The surface covered by the binder ran across strand residues of the target, an auxin-induced SAUR protein from Pentapetalae, and onto neighbouring helices and loops. The binder was an antibody Fv that made most of its contacts through CDR-H3.

Target sequence: MAILRMIKKSSTTRDVPKGHFAVYVGETQKKRFVIPISYLSEPLFQDLLSQVEEEFGFDHPMGGVTIPCSEDLFIDLTSRLRK

Starting binder: VH: EVQLVESGGGLVQPGGSLRLSCAASGFKLSSYSMNWVRQAPGKGLEWVGEIKVKANSYTTHYAESVKGRFTISRDDSKNSLYLQMNSLKTEDTAVYYCARGLLPNGIRLEGEDGFNPWGQGTTVTVSS VL: DIVMTQTPLSLSVTPGQPASISCKSSQSLLDSYGEIELNWVLQKPGQSPQRLIYEASRRDSGVPDRFSGSGSGTDFTLKISRVEAEDVGVYYCMQLLTPSTFGQGTKLEIK

Predicted structure:
């Protein structure tokens, strides 16, 4: 799974706490978020990542997981997830 | 520029009431929990309370020293945080700061974490 | 409430010498997301507080690298490798779990 490999790569980058990974969110300017790895088990988040992977295919932007949605939509999605 | 500015401080008699405001600019207040912190003259910092975001039902928490007397509220459409202080005591004399809290549910924007930024403070004096 | 205990409460340091401040919490500051909810805050004379260190060891942007934070669990340390005149003020550790609490503060002075 290409997304899991990118998440593994991003989780070893600078200033990422253990049990977390980095994502880059934005439609034009990307902002870096650090989120708990447990988000990968959330159905809504899995659906988001699947849509991102399908839209970009194998040509997903380099530099880790990139989510081309607005910052506000991303934060809203994460606020609806149950931990 | 991310900024917080407190206002509404002043002189009030014991038993009186006062309402403080905290205006946010450069970020969406609605995304973050928010805090009030105070500092009595010559003393250390004391957390007063917090208010969570809408997704957490705007839940509030208070220090025992102010519980039942102070109420924190927010108006996300005005990008503003409030502290209603009732039944004021001389011990409530302090500089009152607002400070930005965390994004919900364990997420972090790089370089952002709780209690940053802080406002400049507004002074409340409770004296006869 | 989580009690935060700082030592020393006052520290007088010759310029260029190191300083070290200890902070102990009455219980673990590890949250359910695996993050350490411990910040170090500096209040310079006549100023509002400013955050120096978050998550126990991460320096804020613009904070000199002579400041370093360390620790885990309940024992935390702030170190200044070479104290400078602009470092004077009161240093607070604080924990971000609800209800949040502050240490008593450590006043740093230059002798």
């Amino acid at each position: 799974m290409a997304i899991l490999r990118m998440i593994k790569k991003s989780s070893t980058t600078r200033d990422v706490p253990k049990g977390h990974f980095a994502v880059y969110v934005g439609e034009t300017q990307k902002k870096r978020f650090v989120i708990p790895i447990s988000y990968l088990s959330e159905p809504l988040f899995q659906d988001l990542l699947s849509q991102v992977e399908e839209e970009f295919g194998f040509d997903h932007p380099m530099g880790g997981v990139t989510i081309p949605c607005s910052e506000d939509l991303f934060i809203d999605l994460t606020s609806r997830l149950r931990k | 520029e991310v900024q917080l500015v407190e206002s509404g401080g002043g002189l009030v008699q014991p038993g009186g009431s006062l309402r403080l405001s905290c205006a946010a600019s450069g970020f969406k207040l609605s995304s973050y929990s928010m805090n009030w912190v105070r500092q009595a003259p010559g003393k250390g910092l004391e957390w007063v309370g917090e208010i969570k975001v809408k997704a957490n039902s705007y839940t509030t928490h208070y220090a025992e020293s102010v519980k039942g007397r102070f109420t924190i509220s927010r108006d996300d459409s005005k990008n503003s945080l409030y502290l209603q202080m009732n039944s004021l005591k001389t011990e409530d004399t302090a500089v009152y700061y607002c400070a930005r809290g965390l994004l919900p549910n364990g997420i972090r924007l790089e370089g952002e974490d709780g209690f940053n930024p802080w406002g400049q403070g507004t002074t409340v004096t409770v004296s006869s | 409430d989580i009690v935060m205990t700082q030592t020393p409460l006052s520290l007088s340091v010759t310029p260029g010498q190191p300083a070290s401040i200890s902070c102990k919490s009455s219980q673990s500051l590890l949250d359910s997301y695996g993050e350490i909810e411990l910040n170090w805050v500096l209040q310079k004379p006549g100023q509002s507080p400013q955050r120096l260190i978050y998550e126990a060891s991460r320096r804020d942007s613009g904070v000199p690298d002579r400041f370093s934070g360390s620790g885990s669990g309940t024992d935390f340390t702030l170190k200044i490798s070479r104290v400078e005149a602009e470092d004077v003020g009161v240093y607070y550790c604080m924990q971000l779990l609800t209800p949040s609490t502050f240490g008593q503060g450590t006043k740093l002075e230059i002798k």

All structures and binding outcomes here were computed from predicted interfaces, with no support from experiment. Binder residues carry H: or L: for the heavy or light chain, target residues have no prefix, and numbering is sequential along each chain. Each step tested one or more swaps on the incumbent, the best design up to that point.

## Step 1: H:Gly106

The first swap was H:glycine 106 to glutamine, in CDR-H3, where the glycine only grazed Val34 and Pro36. The variant was predicted to bind worse. It could not be placed reliably, perhaps because a side chain had little room here.

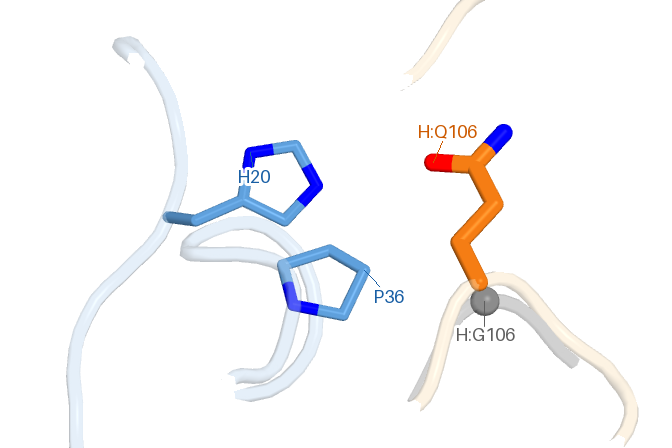
H:Gly106 (gray) to glutamine (orange), with target residues His20 and Pro36 in blue. Here and below, any dashes link polar atoms that lie close in one sampled model; only those that persist from model to model count as bonds in the text.

## Step 2: H:Arg108

H:arginine 108 to tryptophan altered a CDR-H3 residue whose backbone hydrogen-bonded to that of Val34. This was expected to reduce affinity. No dependable binding mode emerged; the bulky ring may have disturbed the backbone pairing.

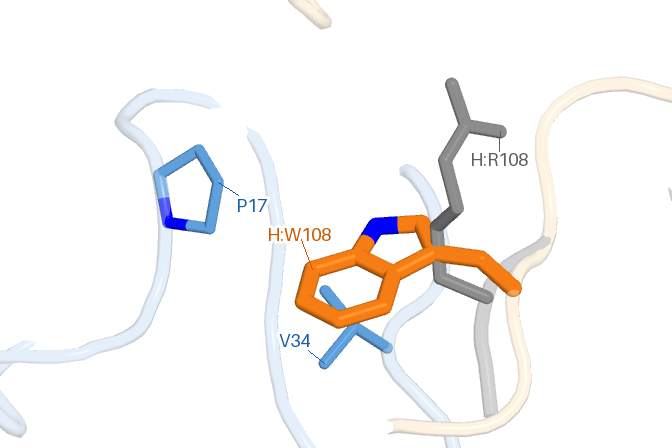
H:Arg108 to tryptophan, with Pro17 and Val34.

## Step 3: H:Ile107

Next came H:isoleucine 107 to tyrosine, at a side chain nestled against Ile35, Tyr39 and Thr78. The design was predicted to bind far worse, so the start remained the incumbent. Its placement was uncertain, but an aromatic ring was probably too large for this niche.

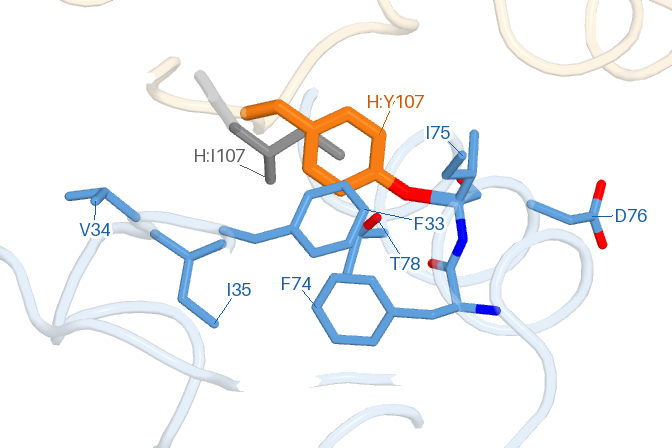
H:Ile107 to tyrosine, with Phe33, Ile35, Ile75 and Thr78 among the target residues.

## Step 4: H:Ala55 and H:Leu109

H:alanine 55 to valine, in CDR-H2, came with H:leucine 109 to valine, in CDR-H3. The alanine had rested on Ser79, and the leucine on Lys31 and Phe33. The pair was expected to enhance affinity and was carried forward.

Both valines kept those contacts, and the H:Val55 backbone added a hydrogen bond to Arg82. Elsewhere, H:Glu112 settled against Lys31, while H:Asn105 lost its bond to the Thr78 backbone. Valine favors extended backbones, which may have suited H:Val109 beside a target strand, but neither swap could be credited alone.

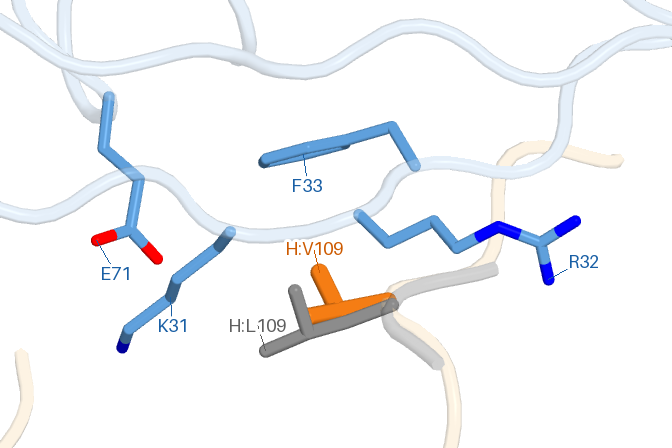
H:Leu109 to valine, with Lys31, Arg32, Phe33 and Glu71.

## Step 5: H:Leu103

H:leucine 103 to glycine removed a CDR-H3 side chain that lay against Ile75, on a target helix. The variant was predicted to bind much worse. No trustworthy complex resulted, plausibly because glycine both gave up hydrophobic contact and loosened the loop.

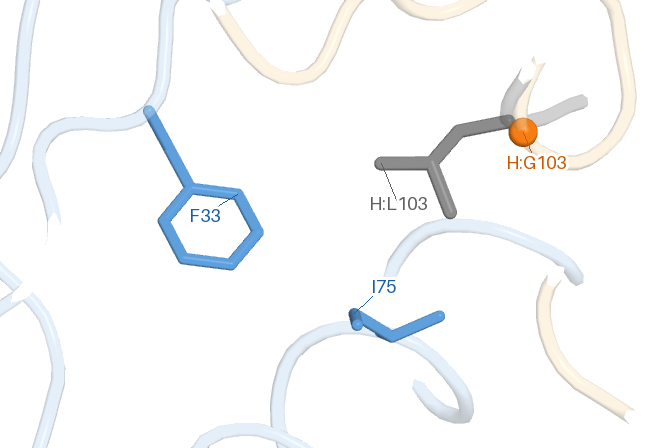
H:Leu103 to glycine, overlaid on the earlier design's pose, with Phe33 and Ile75.

## Step 6: H:Arg108

H:arginine 108 to lysine kept the positive charge on the residue paired with the Val34 backbone. The swap was expected to reduce affinity sharply. The new contacts could not be assigned, but charge alone seemed insufficient here.

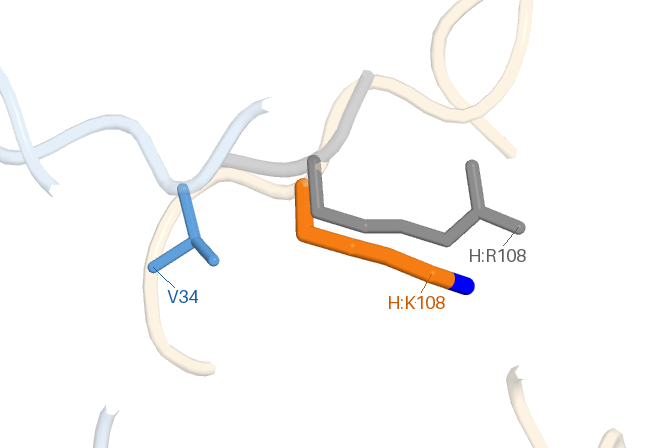
H:Arg108 to lysine, beside Val34.

## Step 7: H:Ile107 and H:Asn116

This step combined H:isoleucine 107 to valine with H:asparagine 116 to tyrosine, both in CDR-H3. The isoleucine touched Phe33, Ile35, Tyr39 and Thr78, whereas the asparagine had no lasting target contact. Predicted binding was about the same, and neither swap was kept.

H:Val107 reached the same residues, H:Tyr116 found no steady partner, and H:Asn105 regained its bond to the Thr78 backbone. The swaps could have been individually neutral or could have offset each other.

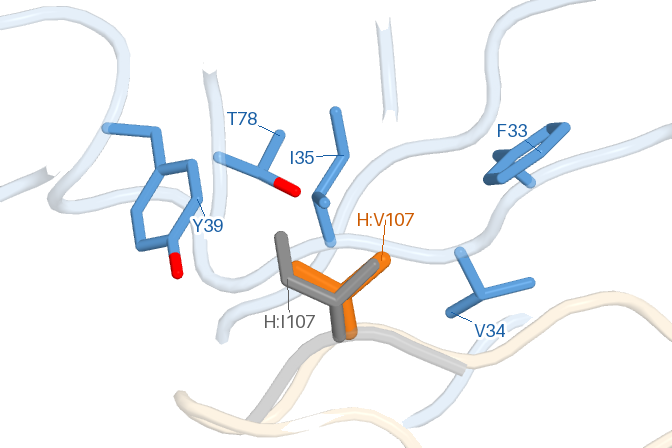
H:Ile107 to valine, with Phe33, Val34, Ile35, Tyr39 and Thr78.

## Step 8: H:Arg108

H:arginine 108 to glycine stripped the side chain from the backbone partner of Val34. The design was predicted to bind far worse. It had no well-defined placement. Glycine can form the same backbone bond, but its flexibility may have made that pairing costly.

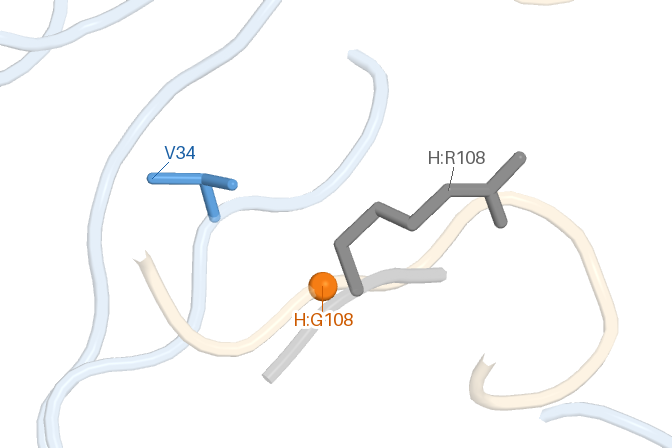
H:Arg108 to glycine, beside Val34.

## Step 9: H:Glu112 and L:Arg58

H:glutamate 112 to serine, in CDR-H3, accompanied L:arginine 58 to methionine, in CDR-L2. The glutamate had lain against Lys31 in a salt bridge, near the like-charged Glu71. The arginine had hydrogen-bonded to the Asp15 backbone and touched Pro17.

Together the swaps were expected to reduce affinity greatly. The complex became uncertain. Losing charged anchors was a likely cause, though the share due to each swap was unknown.

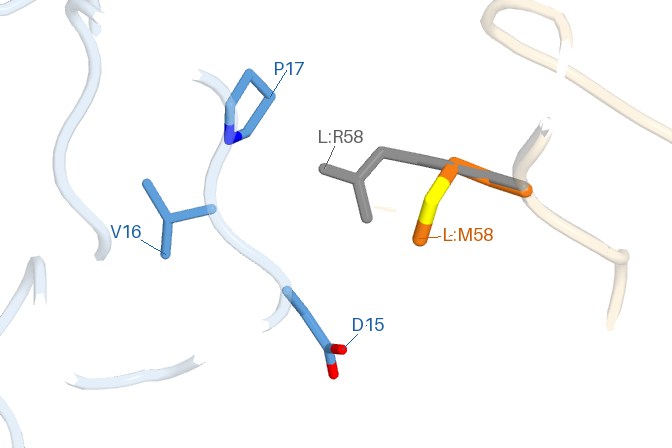
L:Arg58 to methionine, overlaid on the earlier design's pose, with Asp15, Val16 and Pro17.

## Step 10: H:Ile107

H:isoleucine 107 to valine was then tested alone, trimming the side chain that met Phe33, Ile35, Tyr39 and Thr78. This variant was predicted to bind better and became the incumbent.

The valine retained Tyr39 and Thr78, and H:Asn105 gained hydrogen bonds to the backbones of Thr78 and Leu81. A smaller residue may have let the loop sit closer to the helix. The comparison with step 7 suggested that H:Tyr116 had cancelled the benefit, although its contacts did not show how.

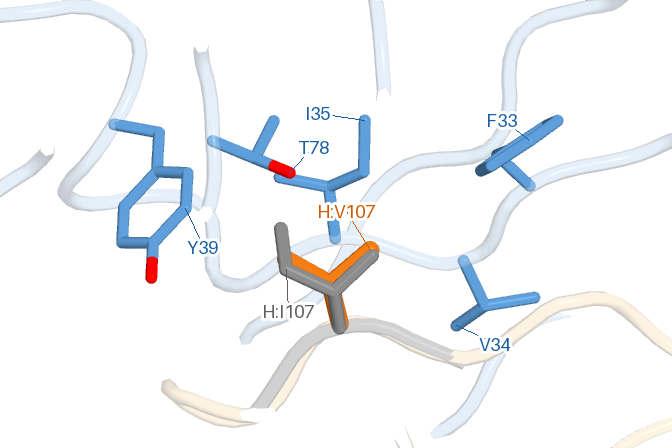
H:Ile107 to valine, with Phe33, Val34, Ile35, Tyr39 and Thr78.

## Step 11: H:Arg108

H:arginine 108 to threonine put a short, branched residue at the backbone pairing with Val34. A large drop in affinity was expected. No reliable arrangement was found, even though threonine suits strands. Arginine apparently supplied something that its backbone contact did not explain.

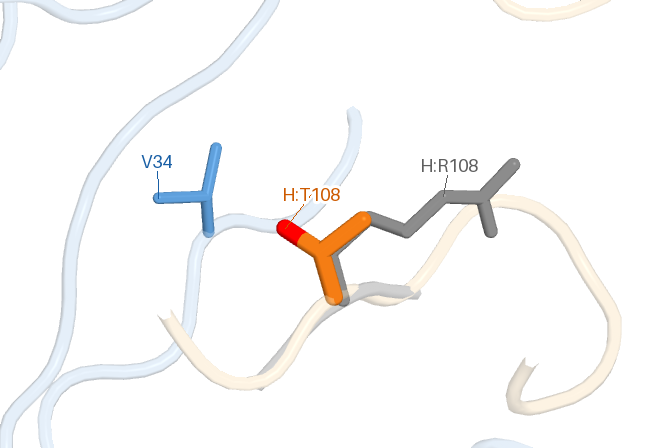
H:Arg108 to threonine, beside Val34.

## Step 12: H:Asn105

H:asparagine 105 to isoleucine replaced a CDR-H3 amide that hydrogen-bonded to the backbones of Thr78, Ser79 and Leu81, while the residue's own backbone bonded to Tyr39. The result was predicted to bind much worse. Its contacts were unresolved, but a hydrocarbon side chain cannot make those bonds, which probably released the loop from the helix end.

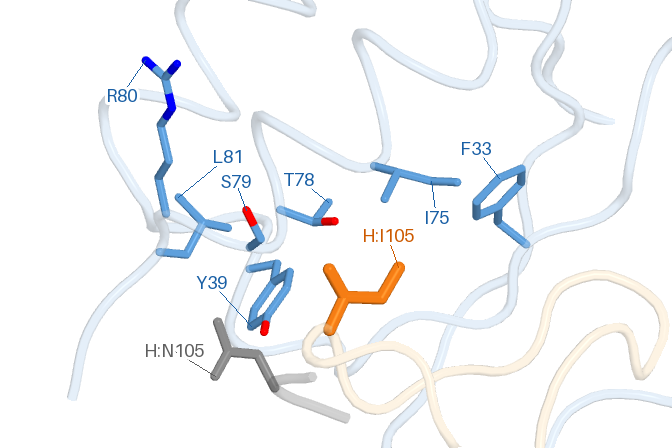
H:Asn105 to isoleucine, overlaid on the earlier design's pose, with target residues including Tyr39, Thr78, Ser79 and Leu81.

## Step 13: H:Gly106

H:glycine 106 to tyrosine added a ring where the loop just brushed His20, Val34 and Pro36. This was expected to reduce affinity severely. As with glutamine, no convincing fit emerged, suggesting a need for glycine's small size or backbone freedom.

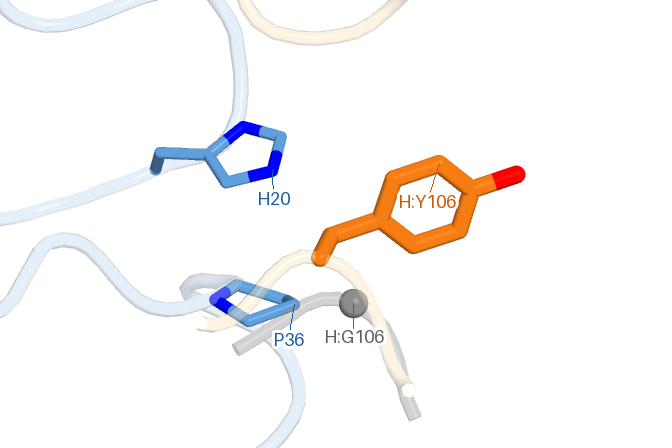
H:Gly106 to tyrosine, with His20 and Pro36.

## Step 14: H:Glu112

H:glutamate 112 to aspartate shortened the acid that leaned on and paired with Lys31, near Glu71. The variant was predicted to bind far worse.

Aspartate kept the salt bridge and stayed near Glu71, but no longer packed against Lys31. H:Asn105 lost its bond to the Ser79 backbone, and H:Val107 gained contact with Ile35. Glutamate's extra reach probably mattered, though these modest shifts hardly explained so large a loss.

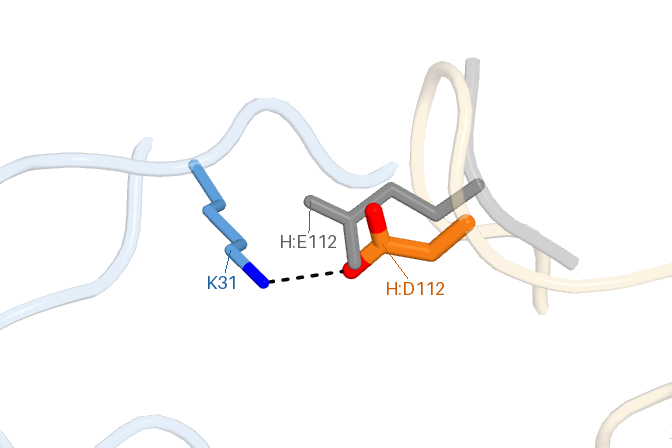
H:Glu112 to aspartate, beside Lys31.

## Step 15: L:Glu35

In CDR-L1, L:glutamate 35 to tryptophan replaced a residue that touched and hydrogen-bonded to His20. The swap was expected to enhance affinity and joined the incumbent.

Tryptophan gave up the hydrogen bond but spread across Pro17, His20 and Val34, while H:Val107 traded contact with Tyr39 for Ile35. Covering this largely nonpolar patch likely outweighed the lost polar bond.

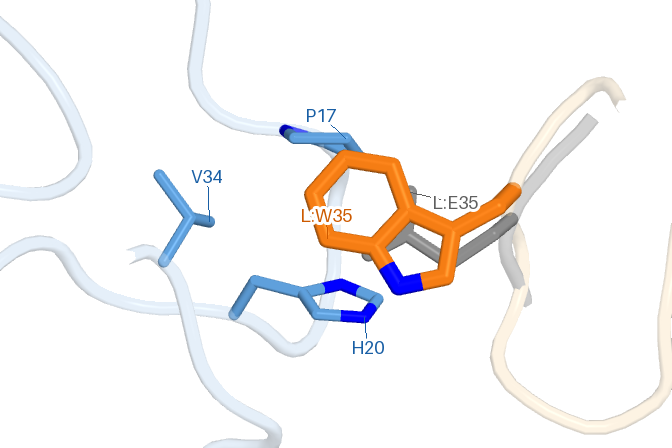
L:Glu35 to tryptophan, with Pro17, His20 and Val34.

## Step 16: H:Glu112

H:glutamate 112 to tyrosine exchanged the salt-bridge partner of Lys31 for a neutral ring. The design was predicted to bind worse.

Tyrosine lay against Lys31 and Ile75 and hydrogen-bonded to Glu71, and H:Val107 regained Tyr39. However, the Lys31 salt bridge disappeared, H:Lys28 lost its packing and salt bridge with Asp72, and H:Val55 left Ser79. The new contacts apparently could not repay these losses.

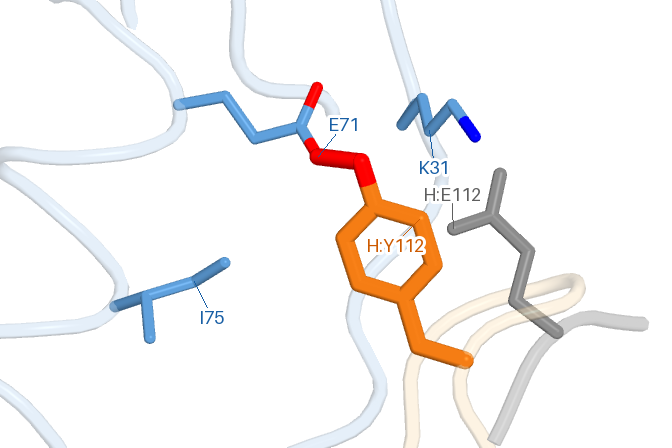
H:Glu112 to tyrosine, with Lys31, Glu71 and Ile75.

## Step 17: H:Leu103

H:leucine 103 to valine shortened the hydrophobic side chain resting on Ile75. The variant was predicted to bind better and replaced the incumbent.

Valine still met Ile75. New hydrogen bonds linked H:Ser31 to Asp72, H:Asn105 to Tyr39, and the L:Ser32 backbone to Lys83, while Ser79 lost its contact with H:Val55 and its backbone bond with H:Asn105. Unlike glycine, valine may have allowed a closer approach while preserving the hydrophobic contact.

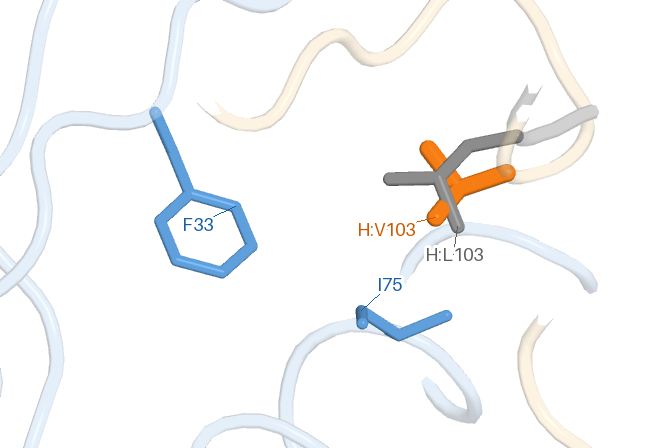
H:Leu103 to valine, with Phe33 and Ile75.

## What the target favored

The best design came from step 17 and was predicted to bind far better than the start, with a confidently modelled interface. It carried H:Val55, H:Val103, H:Val107, H:Val109 and L:Trp35.

Final binder: VH: EVQLVESGGGLVQPGGSLRLSCAASGFKLSSYSMNWVRQAPGKGLEWVGEIKVKVNSYTTHYAESVKGRFTISRDDSKNSLYLQMNSLKTEDTAVYYCARGLVPNGVRVEGEDGFNPWGQGTTVTVSS VL: DIVMTQTPLSLSVTPGQPASISCKSSQSLLDSYGWIELNWVLQKPGQSPQRLIYEASRRDSGVPDRFSGSGSGTDFTLKISRVEAEDVGVYYCMQLLTPSTFGQGTKLEIK

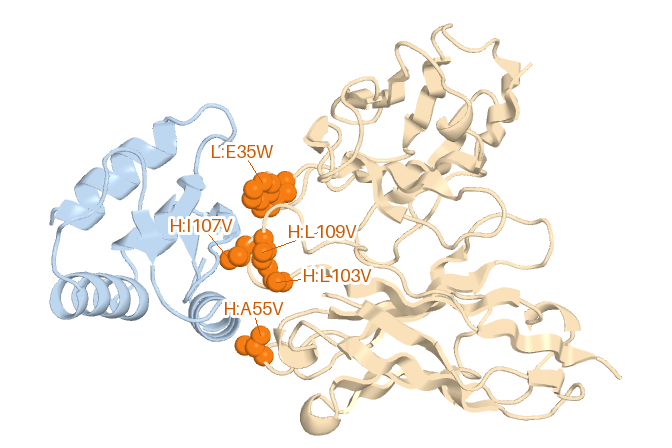
The final complex, with the target pale blue, the binder pale orange and side chains differing from the start as orange spheres.

The predictions favored a CDR-H3 that paired its backbone with the target strand, H:Arg108 with Val34 and H:Glu110 with Arg32. Around this pairing they preferred compact hydrophobic side chains: H:Val103 on Ile75, H:Val107 on Ile35 and Thr78, and H:Val109 on Lys31 and Phe33, although the last was introduced only alongside H:Val55.

The favored polar anchors were the H:Asn105 amide, bonded to Tyr39 and the Thr78 and Leu81 backbones, and the long acid H:Glu112 at Lys31. Salt bridges from H:Glu110 to Arg32 and L:Arg58 to Asp15 were also modelled, but never tested in isolation. An added aromatic ring helped only at L:Trp35, over Pro17, His20 and Val34.

The predictions argued against adding a side chain at H:Gly106, putting a ring at H:Val107, reducing H:Val103 to glycine, making H:Asn105 nonpolar, and shortening or neutralizing H:Glu112. They also disfavored every replacement tried for H:Arg108, even lysine.